# A nanobody against prefoldin subunit 6, mutation by mutation

We began with a nanobody of 122 residues, modelled with all three of its CDR loops resting against the helices of its target, probable prefoldin subunit 6 from Eumetazoa.

Target sequence: MTEEIQMNLKTEMDKYKQVERDYHKALSQRQQLDGQLNENIAVKKELDLLKSQDDVFKLIGPVLIKQDLEEAKQNVSKRMEYISSELKRVEELIASLDKKQDMHQETLEKYQQMFQQAQIKASLNQPKA

Starting nanobody: DVQLVESGGGSVQAGGSLRLSCAASGRTVRKYVMAWFRQAPGKEREFVVAINALLGETSYADSVKGRFTISVDNAKDTVYLQMNSLKPEDTAVYYCAAGKHWSSDENYYRYWGLGTQVTVSS

Folding the sequences together gives this model.
């Protein structure tokens, strides 16, 4: 019985740690996507200030290539839509991992309480020295 | 709803010691990662230490390793920060924080105390 409780604790601690790792990975993904979105928002604002006679260039490797202004605006907008869709997916993953972590935390608390009670029973039945 | 109340702050000479307490509510210490942050005047709030009592794991900022020790009393739902070998640069308001996830980033912590002042004189 005590050995079973210890094994269940170990298993649940491992699951808790795995969810924690997955959560941090998802948050890192969200931070990266947020940064990319903010960059594209800034680019979109600059493009929206330009007039048709202004030149727009895109850096491809070491080379600057002239671009059509409306095509540049459309490309940035499409990239922003993609990033927003990915942010939604990552936000849903984070919410799911939060729920999983809550479940593992509750299970861990139960096993820790059971283990503590088993330890108290064992100490009460053991003669000192 | 979680409430955190810090205590134990004060003034001390360099090289001295202080022990901070963070009294929590709602069985917080065993449910959450507990952390201490500090903020000196005119500076950003910085990470000091975090503990996950479920896992028995701690992480310290490099600037306080070997001098500060975090501990918990689950029965009293209280976290302690023992600060030894205090330096003038440790002068700050110290905040207790609680969050679901392990991090040195303050944005991971949902619940915050109001802080307790620690002043270390030369």
């Amino acid at each position: 019985m005590t050995e079973e409780i210890q094994m269940n604790l170990k298993t649940e601690m491992d699951k808790y740690k795995q969810v924690e790792r997955d959560y941090h990975k998802a948050l890192s993904q969200r931070q990266q996507l947020d940064g990319q979105l903010n960059e594209n928002i800034a680019v979109k604002k600059e493009l929206d200030l330009l007039k048709s006679q202004d030149d727009v260039f895109k850096l491809i490797g070491p080379v600057l290539i002239k671009q059509d202004l409306e095509e540049a605006k459309q490309n940035v907008s499409k990239r922003m839509e993609y990033i927003s869709s990915e942010l939604k997916r990552v936000e849903e993953l984070i919410a799911s991992l939060d729920k999983k972590q809550d479940m593992h935390q509750e299970t861990l608390e139960k096993y820790q309480q059971m283990f503590q009670q088993a330890q108290i029973k064992a100490s009460l039945n053991q003669p000192k020295a | 709803d979680v409430q955190l109340v810090e205590s134990g702050g004060g003034s001390v000479q360099a090289g001295g010691s202080l022990r901070l307490s963070c009294a929590a509510s709602g069985r917080t210490v065993r449910k959450y990662v507990m952390a201490w942050f500090r903020q000196a005047p005119g500076k950003e709030r910085e990470f000091v230490v975090a503990i996950n009592a479920l896992l028995g794991e701690t992480s310290y900022a490099d600037s306080v390793k070997g001098r500060f020790t975090i501990s918990v009393d689950n029965a009293k739902d209280t976290v302690y920060l023992q600060m030894n070998s205090l330096k003038p640069e440790d002068t700050a308001v110290y905040y207790c924080a609680a969050g679901k996830h392990w991090s040195s980033d303050e944005n991971y912590y949902r619940y915050w105390g109001l802080g307790t002042q620690v002043t270390v004189s030369s």

None of these nanobodies was ever made or assayed, so every structure and every effect on binding is a prediction. Numbering runs sequentially along each chain and follows no antibody scheme.

At the start, CDR1 lay by the target's Q105 and E109. CDR2 set the nanobody's L54 and L55 against a largely hydrophobic patch around target M13, Y16 and L108, while its E57 paired with target K17. CDR3 reached from the target's acidic D98 and D102 across to E20, Y23, H24 and L27. Each trial altered the best design so far, which we call the working design, and was compared with it.

## Trial 1: K31N+L54M

The nanobody's K31 lay against target E109 and made a backbone hydrogen bond to Q105. Its L54 touched target Y16, Q105 and L108, with a backbone hydrogen bond to Q112. With asparagine and methionine in their places, the modelled interaction got weaker, and neither was kept. The variant could not be placed reliably on the target, and this trial alone could not separate the two mutations.

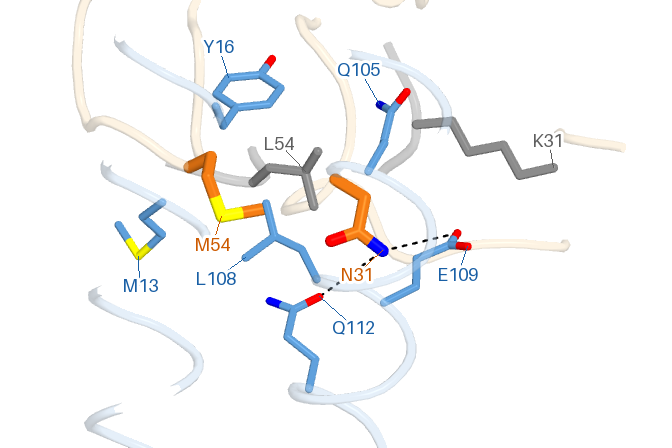
K31N+L54M near target Y16, Q105, L108 and E109, with old side chains in gray, new ones in orange and target residues in blue. Each close-up shows one of several predicted models, with close polar atoms joined by dashes; the text follows the consensus of the predictions, so the two can differ.

## Trial 2: K100R

In CDR3, K100 formed salt bridges with target D98 and D102. Swapping it for arginine left the modelled interaction about the same, so lysine stayed. Arginine held those bridges and also leaned on target Y23, but the nanobody's H101 lost its hydrogen bonds to target E20 and D98, and its W102 lost a backbone bond to target H24. The gains and losses may have cancelled.

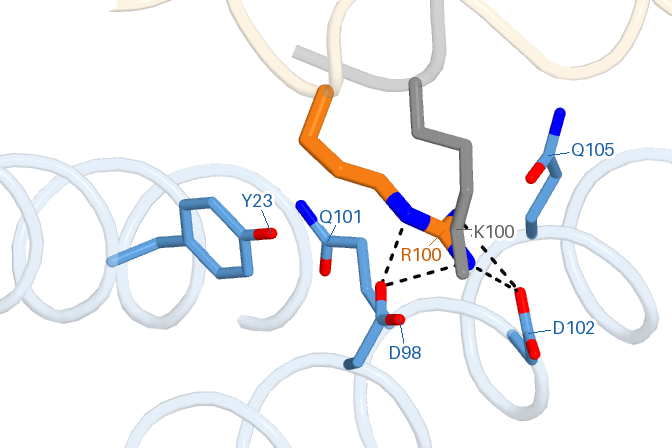
K100R with target Y23, D98 and D102.

## Trial 3: L54I

The nanobody's L54, seated among target Y16, Q105 and L108, became its isomer isoleucine. The modelled interaction was essentially unchanged, and the working design retained leucine. Isoleucine still met target Y16 and Q105 but gave up L108 and the bond to Q112, while the neighbouring nanobody L55 slipped off target M13. A hydrophobic side chain of this size apparently sufficed, even with different branching.

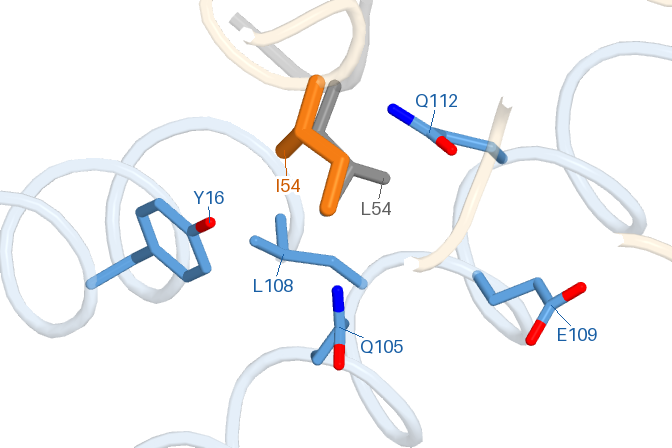
L54I beside target Y16, Q105, L108 and Q112.

## Trial 4: L55Y

Next door in CDR2, L55 rested on target M13, Y16 and K17. Tyrosine here made the modelled interaction weaker and was dropped. No dependable binding arrangement emerged, so we can only infer that a large, rigid ring fitted this spot less well than leucine.

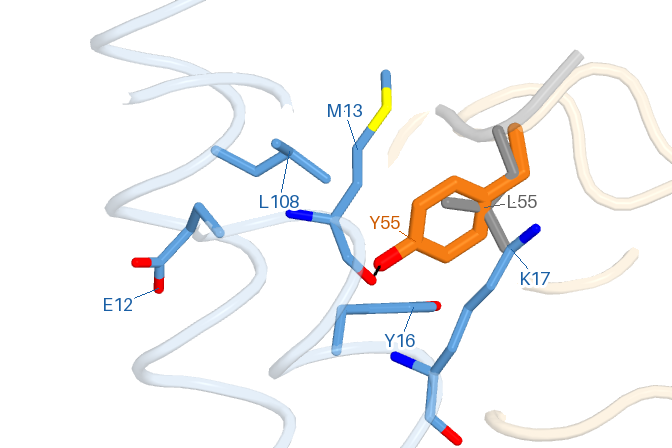
L55Y among target M13, Y16 and K17.

## Trial 5: Y108E

The ring of Y108, in CDR3, lay across target Y23, H24 and L27. When glutamate replaced it, the modelled interaction held roughly level, and tyrosine remained in the working design. Glutamate traded that packing for a hydrogen bond to target Y23, and the nanobody's L54 lost its bond to target Q112. The new polar contact may have made up for the missing ring.

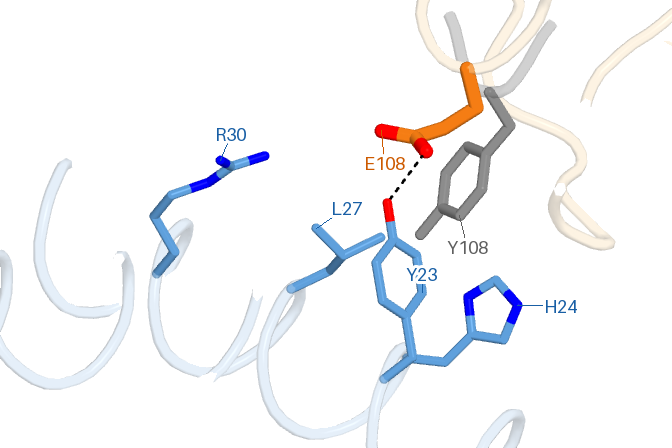
Y108E facing target Y23, H24 and L27.

## Trial 6: N52S

In CDR2, N52 was hydrogen-bonded to target Y16, and this trial shortened it to serine. The result was a weaker modelled interaction, so asparagine stayed. The variant's position on the target was too uncertain to read contacts from. Serine can form hydrogen bonds too, but it may have lacked the reach.

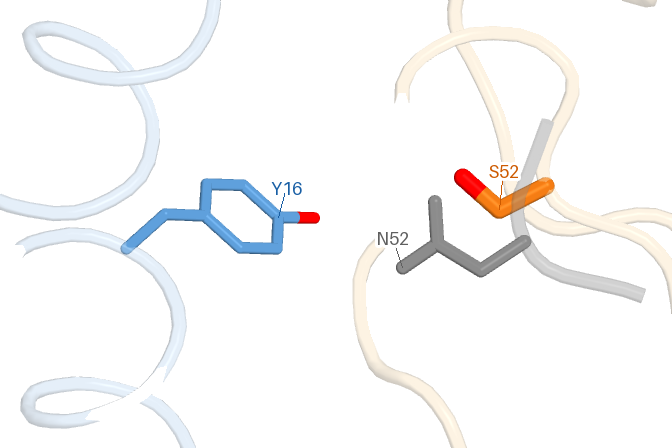
N52S next to target Y16.

## Trial 7: L55F

Phenylalanine took the place of the nanobody's L55, the leucine against target M13, Y16 and K17. The modelled interaction weakened, and the mutation was discarded. As with tyrosine, there was no trustworthy picture of the complex. Since phenylalanine lacks tyrosine's hydroxyl, the shared difficulty was probably the size or shape of the ring.

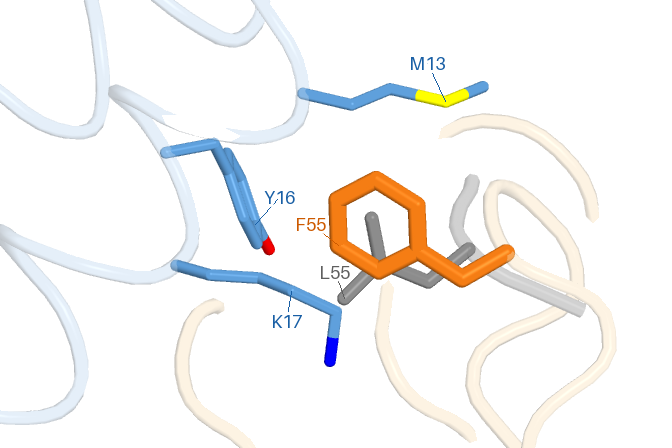
L55F with target M13, Y16 and K17.

## Trial 8: L54S

Here the nanobody's L54, which covered target Y16, Q105 and L108, was cut down to serine. The modelled interaction came out weaker, and leucine was retained. This variant found no convincing placement. Given that isoleucine had been tolerated, the likely lesson was that the patch needed hydrophobic bulk, which a small polar side chain could not supply.

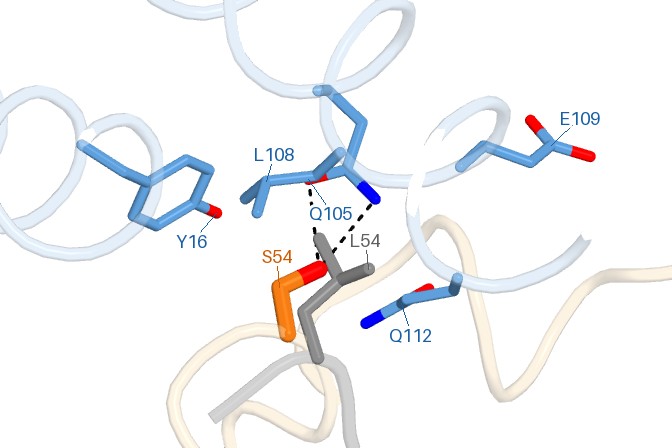
L54S near target Y16, Q105 and L108.

## Trial 9: K31N

The nanobody's K31, with its contact to target E109 and backbone bond to Q105, now became asparagine on its own. That weakened the modelled interaction and left the complex ill defined, so the starting sequence remained the working design. Lysine's length and positive charge plausibly suited this acidic stretch of the target. K31N might therefore have accounted for trial 1, leaving the effect of L54M unknown.

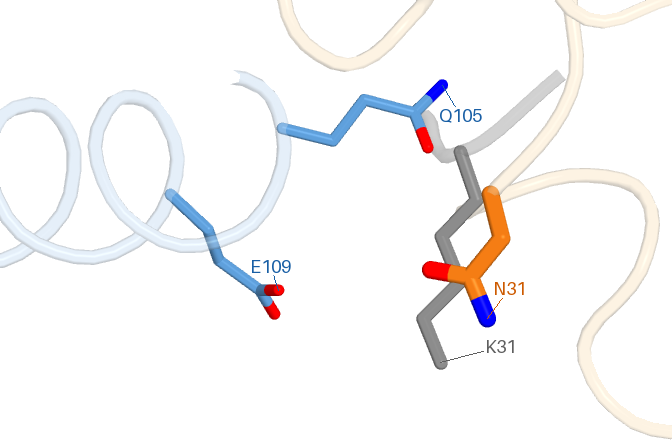
K31N beside target Q105 and E109.

## Trial 10: H101V

In CDR3, H101 was hydrogen-bonded to target E20 and D98 and pressed against E20, Y23 and Q101. It was replaced by valine, which is smaller and nonpolar. The modelled interaction got stronger, and H101V entered the working design.

Valine nestled against target E20, Y23 and H24. Meanwhile the nanobody's K100 gained contact with target Y23 and Q101, including a backbone hydrogen bond to the latter. A compact side chain probably let the loop settle more snugly, which seems to have been worth more than histidine's hydrogen bonds.

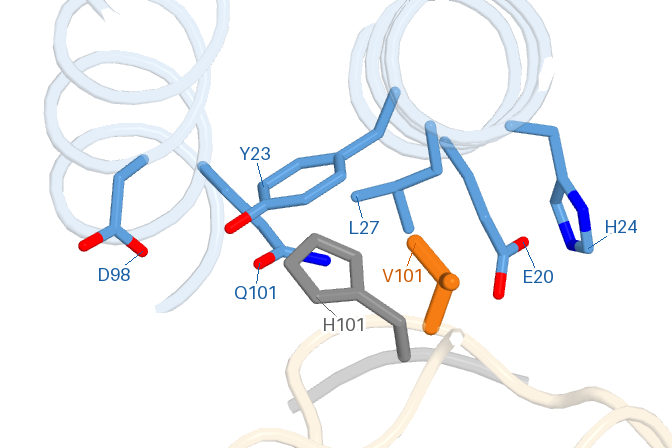
H101V among target E20, Y23, H24, D98 and Q101.

## Trial 11: K100R

With valine beside it, the nanobody's K100 now touched target Y23 and Q101 as well as bridging to D98 and D102. Arginine was tried again. This time the modelled interaction strengthened, and the mutation was carried forward.

Arginine kept the salt bridges and the contact with target Y23, though the contacts with target Q101 went, as did the bond from nanobody K31 to target Q105. These changes did not explain the gain. Perhaps arginine's broad charged group suited the acidic pair, and there were no longer histidine hydrogen bonds next door to disturb.

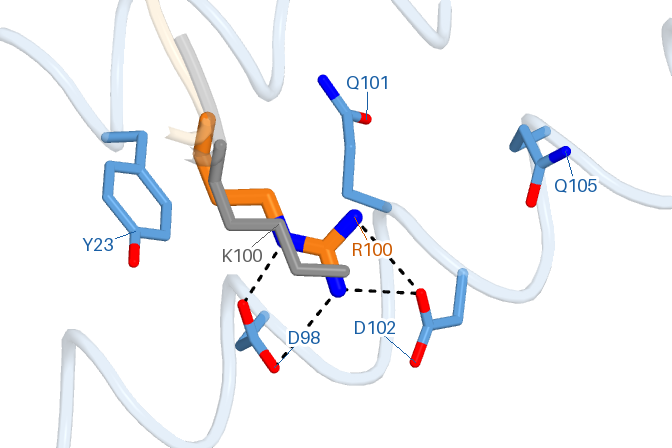
K100R alongside target Y23, D98, Q101 and D102.

## Trial 12: R100G

The nanobody's R100, lying on target Y23 and paired with D98 and D102, became glycine. The modelled interaction got far weaker, and arginine stayed. No reliable complex was predicted. Removing the side chain took away both charge and packing, and glycine may also have loosened the loop, so this position looked like an anchor.

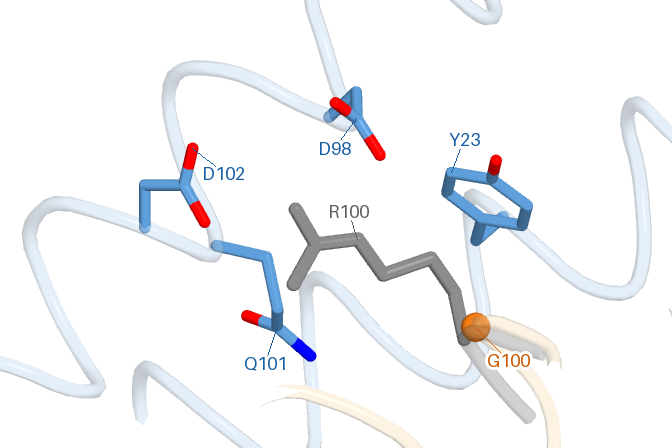
R100G laid onto the earlier design's pose, with target Y23, D98 and D102.

## Trial 13: D105N+N107A

Further along CDR3, D105 only grazed target Q31, and N107 brushed target R30 and Q31. They became asparagine and alanine respectively. Together they gave a stronger modelled interaction, and both joined the working design.

The nanobody's N105 now hydrogen-bonded to target Q31, while its A107 stayed at the fringe of the interface. Asparagine can donate a hydrogen bond as well as accept one, which may have suited the glutamine, but neither mutation was tried alone.

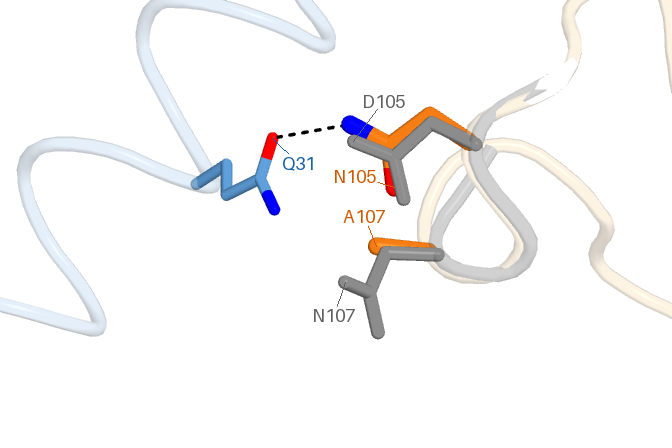
D105N+N107A near target Q31.

## Trial 14: N52L

Leucine, similar in size to asparagine but nonpolar, replaced the nanobody's N52, the hydrogen-bond partner of target Y16. There was no real change in the modelled interaction, and the working design kept asparagine. Leucine only skimmed the tyrosine, which suggested that the hydrogen bond was dispensable if a side chain of similar length filled the space.

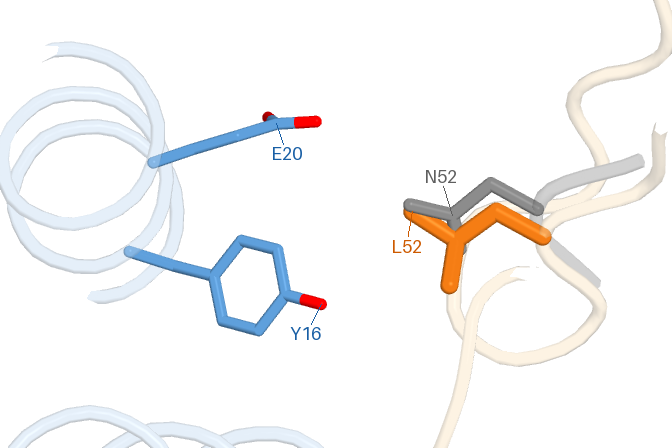
N52L with target Y16 and E20.

## Trial 15: N52T

The same nanobody N52, still bonded to target Y16, next became threonine. This weakened the modelled interaction and was set aside. Threonine made no consistent contact with the target. Like serine, it is shorter than asparagine or leucine, so reach seemed to matter more here than polarity.

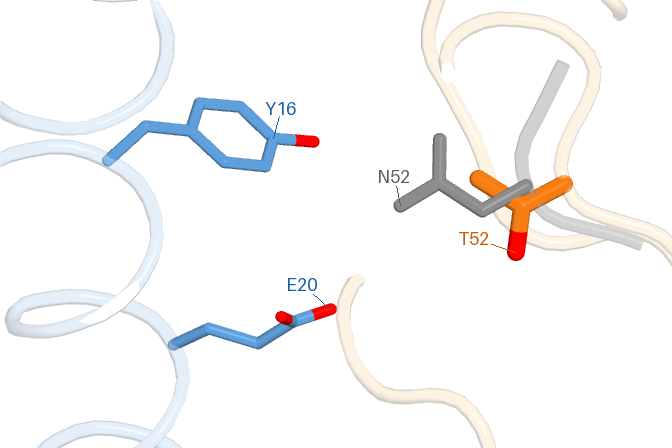
N52T beside target Y16 and E20.

## Trial 16: Y108E

By now the nanobody's Y108 lay over target H24, L27 and S28, and glutamate was substituted once more. In this setting the modelled interaction became weaker, so tyrosine stayed.

Glutamate hydrogen-bonded to target H24 and still touched H24 and L27, but no longer S28. The nanobody's W102 gained a backbone bond to target E20, while its N105 lost the bond to target Q31. That last bond had not existed in trial 5, which may be why a once harmless mutation now carried a cost.

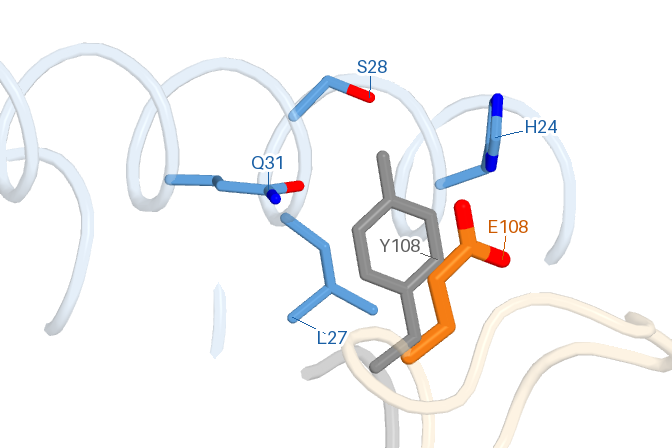
Y108E facing target H24, L27, S28 and Q31.

## Trial 17: N52L+W102N

The nanobody's N52, bonded to target Y16, became leucine, while its W102, in only glancing contact with target E20, became asparagine. With this pair the modelled interaction grew stronger, and both mutations were adopted.

Leucine now sat against target Y16, and asparagine remained as marginal as the tryptophan had been. The nanobody's V101 shifted from target E20 to L27, and its A107 closed onto target Q31, although its E57 came near the similarly charged target E20. Because N52L alone had been neutral, W102N appeared to contribute, by itself or together with leucine. Shedding the bulky ring may have let the loops reseat.

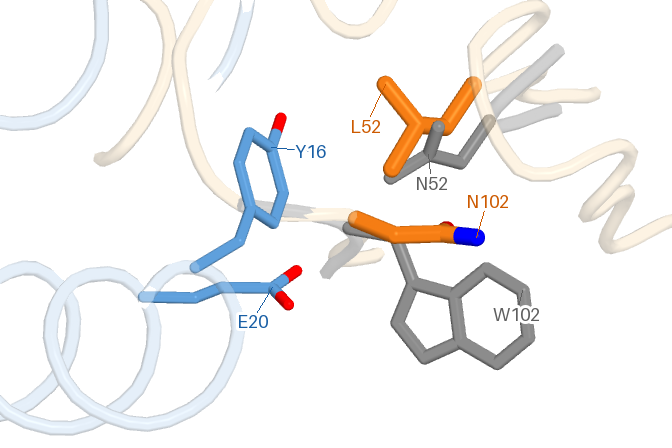
N52L+W102N near target Y16 and E20.

## Trial 18: L52N+N105D

Two nanobody residues returned to their starting identities: L52, which lay on target Y16, and N105, which was bonded to target Q31. A weaker modelled interaction followed, and the working design stood.

The restored N52 regained its hydrogen bond to target Y16, but the restored D105 scarcely reached target Q31. The nanobody's V101 left target L27, and its A107 left target Q31. New backbone bonds to target Q105 and E20, and relief of the repulsion near E20, apparently did not compensate. The cost could not be assigned to either reversal alone.

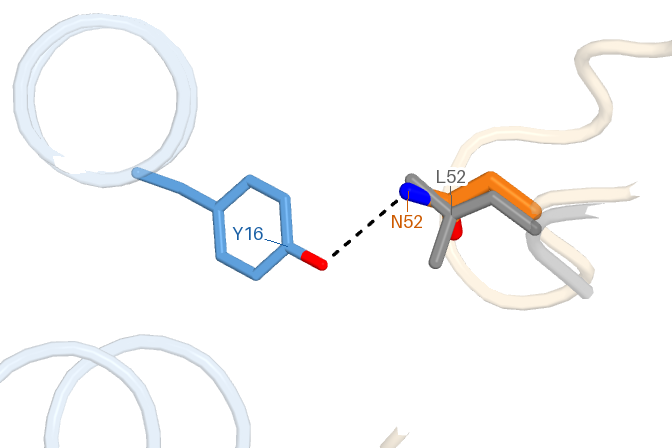
L52N next to target Y16.

## The design with N52L+K100R+H101V+W102N+D105N+N107A

The best design overall came from trial 17. Its modelled interaction was far stronger than that of the starting nanobody, and its interface was predicted with confidence.

Final nanobody: DVQLVESGGGSVQAGGSLRLSCAASGRTVRKYVMAWFRQAPGKEREFVVAILALLGETSYADSVKGRFTISVDNAKDTVYLQMNSLKPEDTAVYYCAAGRVNSSNEAYYRYWGLGTQVTVSS

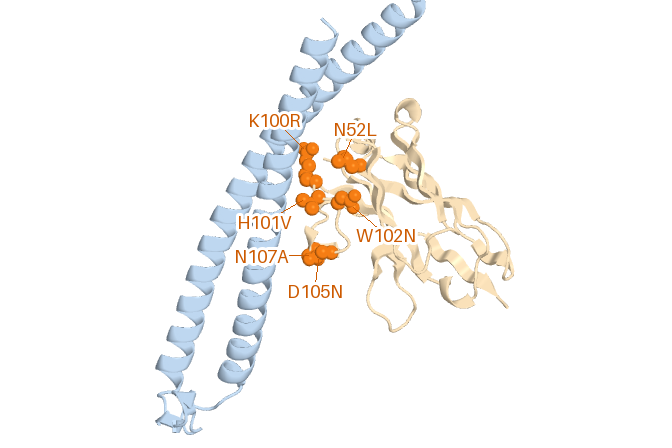
The whole final complex, with the target in pale blue, the nanobody in pale orange and the side chains that differ from the start as orange spheres.

So what did this target want from a binder? In CDR3, the predictions favored a long, positive side chain at position 100 to meet target D98 and D102, with arginine preferred once a compact valine at 101 lay against target Y23 and H24. They also favored tyrosine at nanobody position 108, over target H24, L27 and S28, and the nanobody pair N105 and A107 beside target Q31.

In CDR2, they favored aliphatic side chains at 54 and 55 for the patch around target M13, Y16 and L108. Nanobody position 52 needed enough length to reach target Y16, and leucine did best when accompanied by W102N. In CDR1, they favored keeping K31, which ended up paired with target D102. Salt bridges from nanobody R30 to target E109 and from nanobody E57 to target K17 completed the interface, though neither position was varied.

The nanobody changes they argued against were glycine at 100 above all, then aromatic rings at 55, serine at 54, serine or threonine at 52, asparagine at 31 and, once CDR3 had been reshaped, glutamate at 108. Both K100R and Y108E fared differently after nearby residues changed, so each predicted preference is best read together with the loop around it.